The target is 7,8-dihydroneopterin aldolase from Actinomycetota, an enzyme of folate biosynthesis. Its site is largely helical and rich in acidic residues, with a hydrophobic patch alongside.

Target sequence: MDEIRLRGLTVTGHHGVFEQEKREGQPFVIDATLGVDTREAARTDHLGDTVDYGALADELAEIVAGPSFDLIETLAERLAETALELAGVQWVEIVVHKPQAPIARQFADVAVKIRRERS

The starting minibinder has 66 residues and meets the site with two helices: SMEEYDFTPEQKAWLEKFFERRFERRLKSALLRAGGEPPEEVEERVREELRPRMERFMRQFYRVSN

All structures and binding changes here are computed, not measured. Each trial alters the reference, the best binder so far, beginning with this one.

## Positions 26 and 64

Is lysine in place of Arg26, with tyrosine in place of Val64, positive, negative or neutral for affinity? Negative, the prediction says, so the reference stays. Lys26 drops arginine's salt bridges to the target's Glu59 and Glu85. Tyr64 keeps valine's contacts with target Phe69 and Thr74 and reaches Arg78, but the binder's Phe61 loses Phe69, perhaps through crowding.

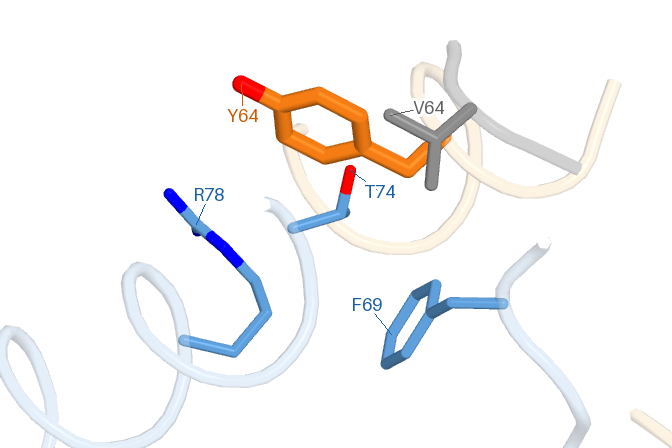
Tyrosine in place of Val64 near Phe69, Thr74 and Arg78, with the old side chain gray, the new orange and target residues blue. Only one of the repeated predictions is pictured each time, with dashes for its possible hydrogen bonds; the discussion ignores those that don't recur across predictions.

## Positions 25 and 60

What is the net effect of asparagine in place of Arg25 and histidine in place of Gln60? A predicted loss, and neither is kept. Arg25 lies against target Ala55, Asp58 and Glu59 and pairs with Glu62. Short, neutral asparagine only touches Ala55 and hydrogen-bonds to Glu59. New bonds from His60 to target Arg78 and from Lys28 to target Asp52 apparently cannot compensate.

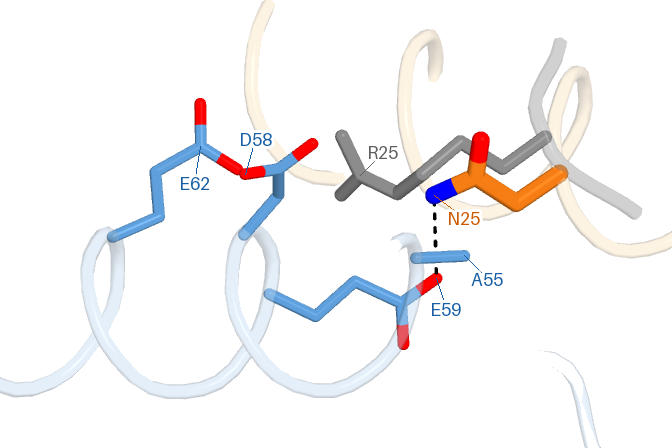
Asparagine in place of Arg25, near target Ala55, Asp58, Glu59 and Glu62.

## Positions 25 and 53

Gain, loss or no change from lysine in place of Arg25 and serine in place of Arg53? A large predicted loss, with no reliable docking. Lysine keeps the charge but lacks arginine's broad, hydrogen-bonding tip. Serine is probably too short to copy Arg53, which rests on target Glu85 and bonds to its backbone.

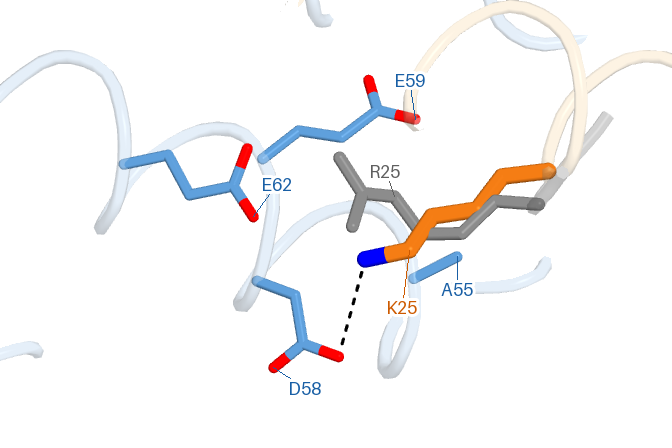
Lysine in place of Arg25, near target Ala55, Asp58, Glu59 and Glu62.

## Positions 25, 53 and 56

Will tyrosine in place of Arg25, glutamate in place of Arg53 and tyrosine in place of Arg56 strengthen binding? No, it is predicted to be far weaker, with placement uncertain. Arg56 has no steady contact to lose, but stripping positive charge and adding a carboxylate near target Glu85 plausibly suits this acidic surface poorly.

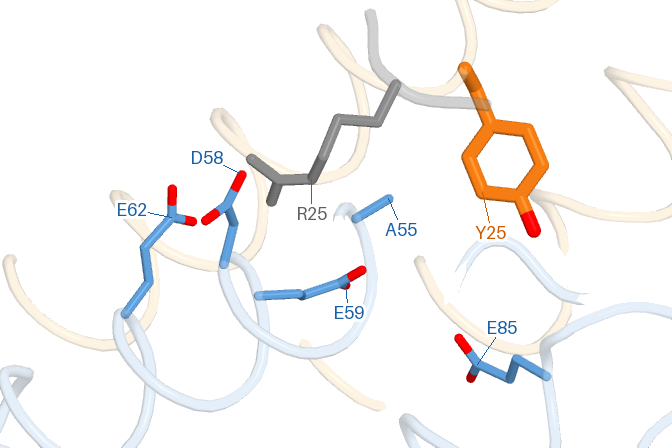
Tyrosine in place of Arg25, overlaid on the reference pose near target Asp58, Glu59 and Glu62.

## Positions 22 and 29

Suppose we put methionine in place of Arg22 and glutamine in place of Ser29: what happens? Predicted binding increases, and this becomes the reference. Met22 gives up salt bridges to target Glu59 and Glu85 and merely grazes Glu59. Where serine had no steady partner, the longer Gln29 hydrogen-bonds to the target backbone at Leu47 and Gly48 and rests on Asp52. The binder's Trp14 also gains target Ile63. Either substitution could be responsible.

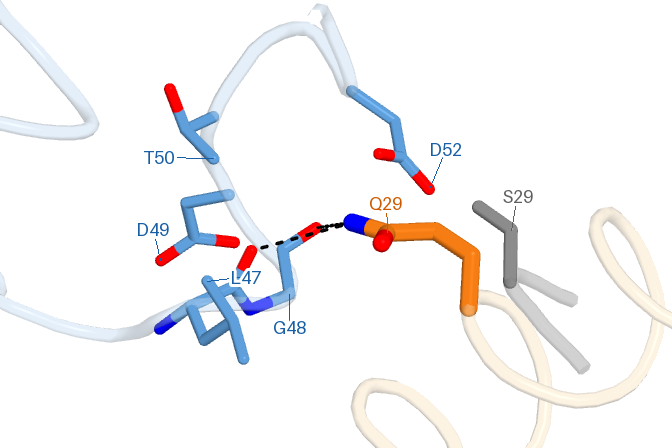
Glutamine in place of Ser29, near target Leu47, Gly48 and Asp52.

## Positions 18, 26 and 53

How should we rate histidine in place of Phe18, leucine in place of Arg26 and alanine in place of Arg53? Strongly negative, most likely, as no convincing complex is predicted. Phe18 covers target Glu59, Glu62 and Ile63, which a smaller, polar ring may do poorly. Leucine cannot keep the salt bridge to Glu59, and alanine offers Glu85 little surface.

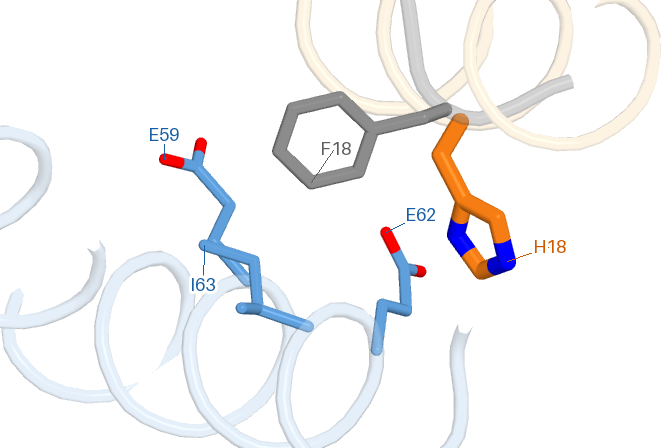
Histidine in place of Phe18, overlaid on the reference pose near target Glu59, Glu62 and Ile63.

## Positions 25 and 29

What is the net effect of valine in place of Arg25 and aspartate in place of Gln29? A steep predicted loss, leaving the arrangement unresolved. Valine cannot pair with target Glu59 and Glu62. Aspartate lacks glutamine's hydrogen-bond donor for the target backbone and would bring like charge toward Asp52.

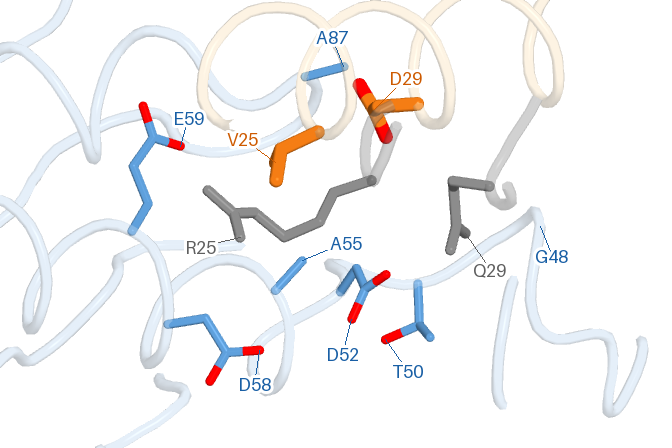
Valine in place of Arg25 and aspartate in place of Gln29, near target Gly48, Asp52, Asp58 and Glu59.

## Positions 21 and 56

Gain, loss or no change from phenylalanine in place of Arg21 and lysine in place of Arg56? A large loss is computed, without a trustworthy pose. Arg56 only brushes target Glu85, so the likelier cost is Arg21's salt bridge to Glu62, which phenylalanine cannot form.

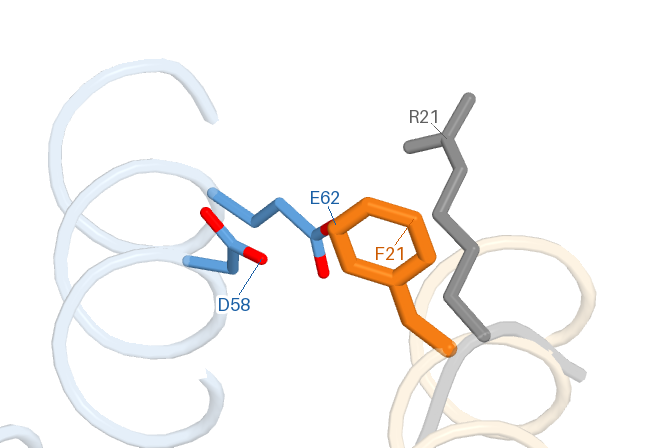
Phenylalanine in place of Arg21, overlaid on the reference pose near target Asp58 and Glu62.

## Positions 26 and 60

Will lysine in place of Arg26 and glutamate in place of Gln60 let the binder engage more strongly? Yes, in the prediction, and both enter the reference. Gln60 hardly reaches target Arg78, whereas Glu60 forms a salt bridge with it. This may outweigh the like charge of nearby Glu81, Lys26's loss of Glu59, and Gln29's lost backbone bonds. Lys26 has now appeared in both a loss and a gain, so its companion seems to matter.

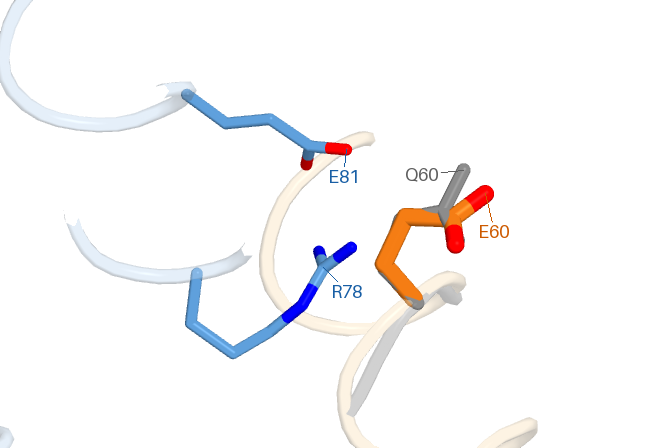
Glutamate in place of Gln60, near target Arg78 and Glu81.

## Positions 25, 33 and 60

What happens with lysine in place of both Arg25 and Arg33, and histidine in place of Glu60? Predicted binding falls sharply, and docking becomes uncertain. Arg25's pairing with target Glu59 and Glu62 is at stake, as are Arg33's bonds to Asp49 and the Gly48 backbone. Histidine also removes the negative charge facing Arg78.

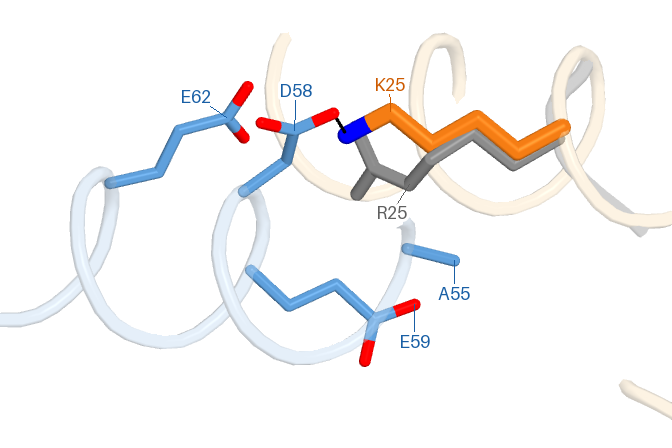
Lysine in place of Arg25, near target Ala55, Asp58, Glu59 and Glu62.

## Positions 56 and 64

Is tyrosine in place of Arg56, with tryptophan in place of Val64, positive, negative or neutral? Very negative, the model suggests, finding no dependable fit. Arg56 by now pairs with target Glu85, a salt bridge tyrosine cannot make. Tryptophan, like tyrosine earlier, may be too bulky for valine's spot against Phe69 and Thr74.

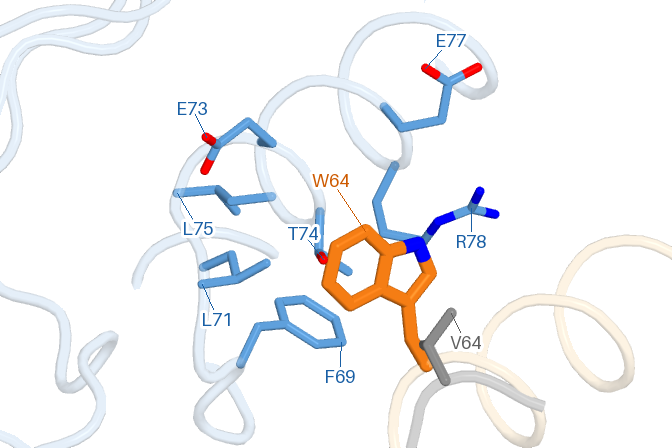
Tryptophan in place of Val64, overlaid on the reference pose near target Phe69, Thr74 and Arg78.

## Positions 21 and 53

What is the net effect of alanine in place of Arg21 and glutamine in place of Arg53? A heavy predicted loss, with no clear bound position. Neither replacement can keep its salt bridge, Arg21's to target Glu62 or Arg53's to Glu59. Both replacements of Arg21 have accompanied large losses, suggesting that it matters.

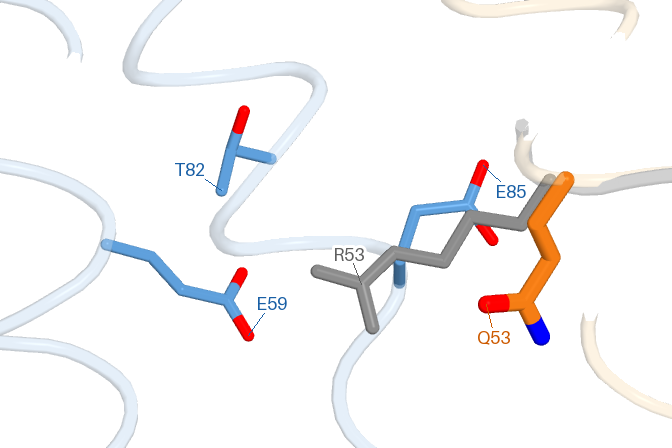
Glutamine in place of Arg53, overlaid on the reference pose near target Glu59, Thr82 and Glu85.

## Positions 33 and 53

Gain, loss or no change from lysine in place of Arg33 and glutamine in place of Arg53? Again a large predicted loss, and an unsettled complex. Lysine may struggle to hold target Asp49 and the Gly48 backbone together, though Gln53, which cannot ion-pair with Glu59, could share the blame.

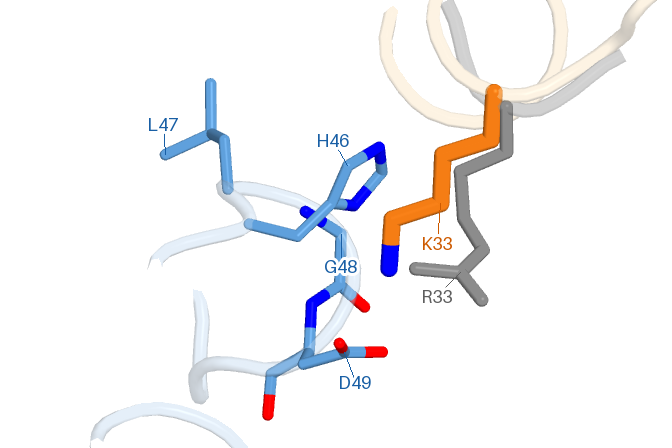
Lysine in place of Arg33, overlaid on the reference pose near target Gly48 and Asp49.

## Positions 18 and 53

Will methionine in place of Phe18 and lysine in place of Arg53 tighten the hold? No, it is expected to be much weaker, with no credible pose. Hydrophobicity and charge are conserved, so shape may matter: methionine lacks the flat ring covering target Ile63, and lysine may meet Glu59 and Glu85 differently.

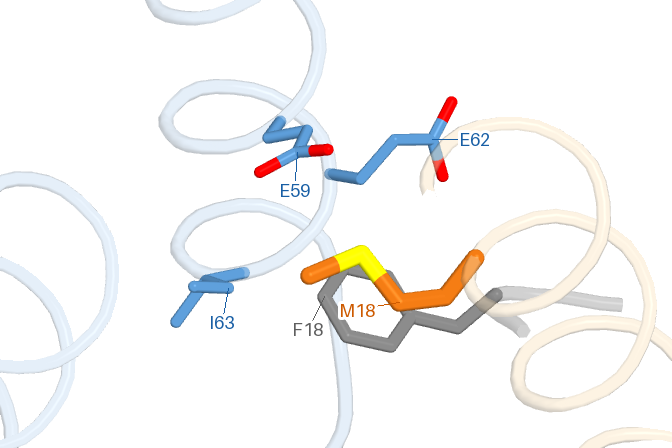
Methionine in place of Phe18, near target Glu59, Glu62 and Ile63.

## Positions 25 and 60

Suppose we introduce phenylalanine in place of Arg25 and lysine in place of Glu60: what follows? Modelled binding drops steeply, and the pose is in doubt. Phenylalanine cannot pair with target Glu59 and Glu62, while lysine would turn attraction to Arg78 into repulsion.

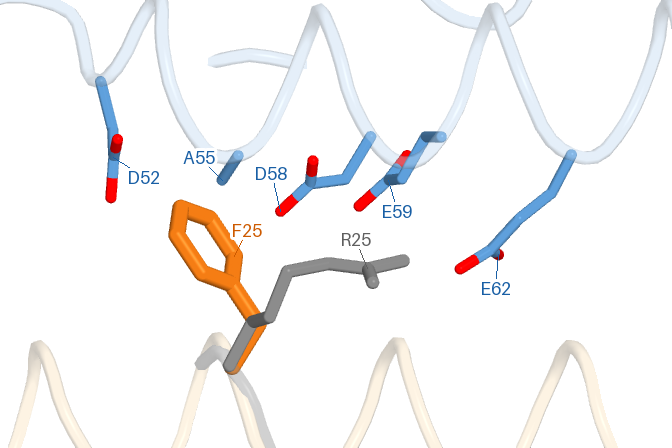
Phenylalanine in place of Arg25, overlaid on the reference pose near target Asp58, Glu59 and Glu62.

## Positions 26, 53 and 65

How should we rate arginine in place of Lys26, asparagine in place of Arg53 and leucine in place of Ser65? Positive, by prediction, and all are kept. Arg26 regains target Glu59, while Asn53 gives it up but still touches Glu85, so arginine is not essential at 53. Where serine skimmed target Phe69, hydrophobic leucine nestles against it and Pro67. Among other shifts, Arg25 adds a salt bridge to Asp58 and Arg33 loses its own to Asp49. No single substitution can claim the gain.

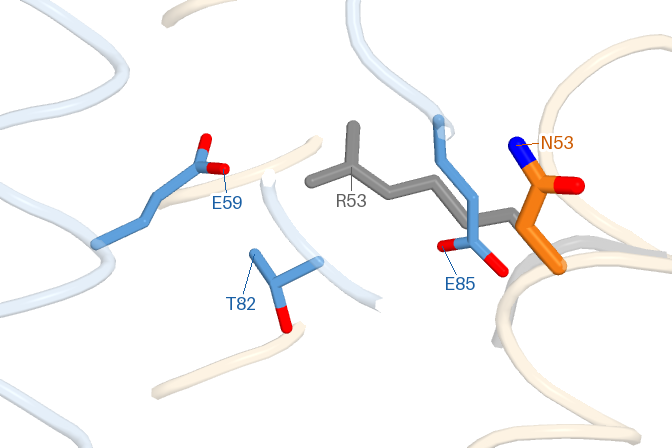
Asparagine in place of Arg53, near target Glu59, Thr82 and Glu85.

## What the target wants

That last variant is the best overall, with a confidently modelled interface and predicted binding far better than at the start. It carries Met22, Gln29, Asn53, Glu60 and Leu65.

Final sequence: SMEEYDFTPEQKAWLEKFFERMFERRLKQALLRAGGEPPEEVEERVREELRPNMERFMREFYRVLN

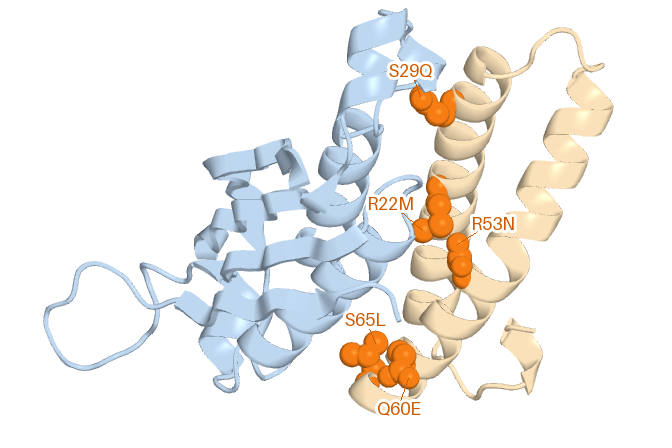
The final complex, target pale blue and binder pale orange, with side chains that differ from the start as orange spheres.

The predictions favor arginines at binder positions 21 and 25 facing the target's acidic Asp58, Glu59 and Glu62, supported by Arg26, with Arg56 pairing with Glu85. They favor hydrogen-bond donors, Gln29 and Arg33, at the target backbone around Gly48, and glutamate at 60 beside Arg78, though that salt bridge is absent from the final model. The target's Ile63, Pro67 and Phe69 suit a hydrophobic cover of Trp14, Phe18, Phe57, Phe61, Val64 and Leu65.

The predictions disfavor replacing Arg21, Arg25 or Arg33, even with lysine at the latter two, as well as losing Phe18's ring or placing a large aromatic at 64, aspartate at 29 or lysine at 60. Since substitutions always came in groups, each preference remains an inference.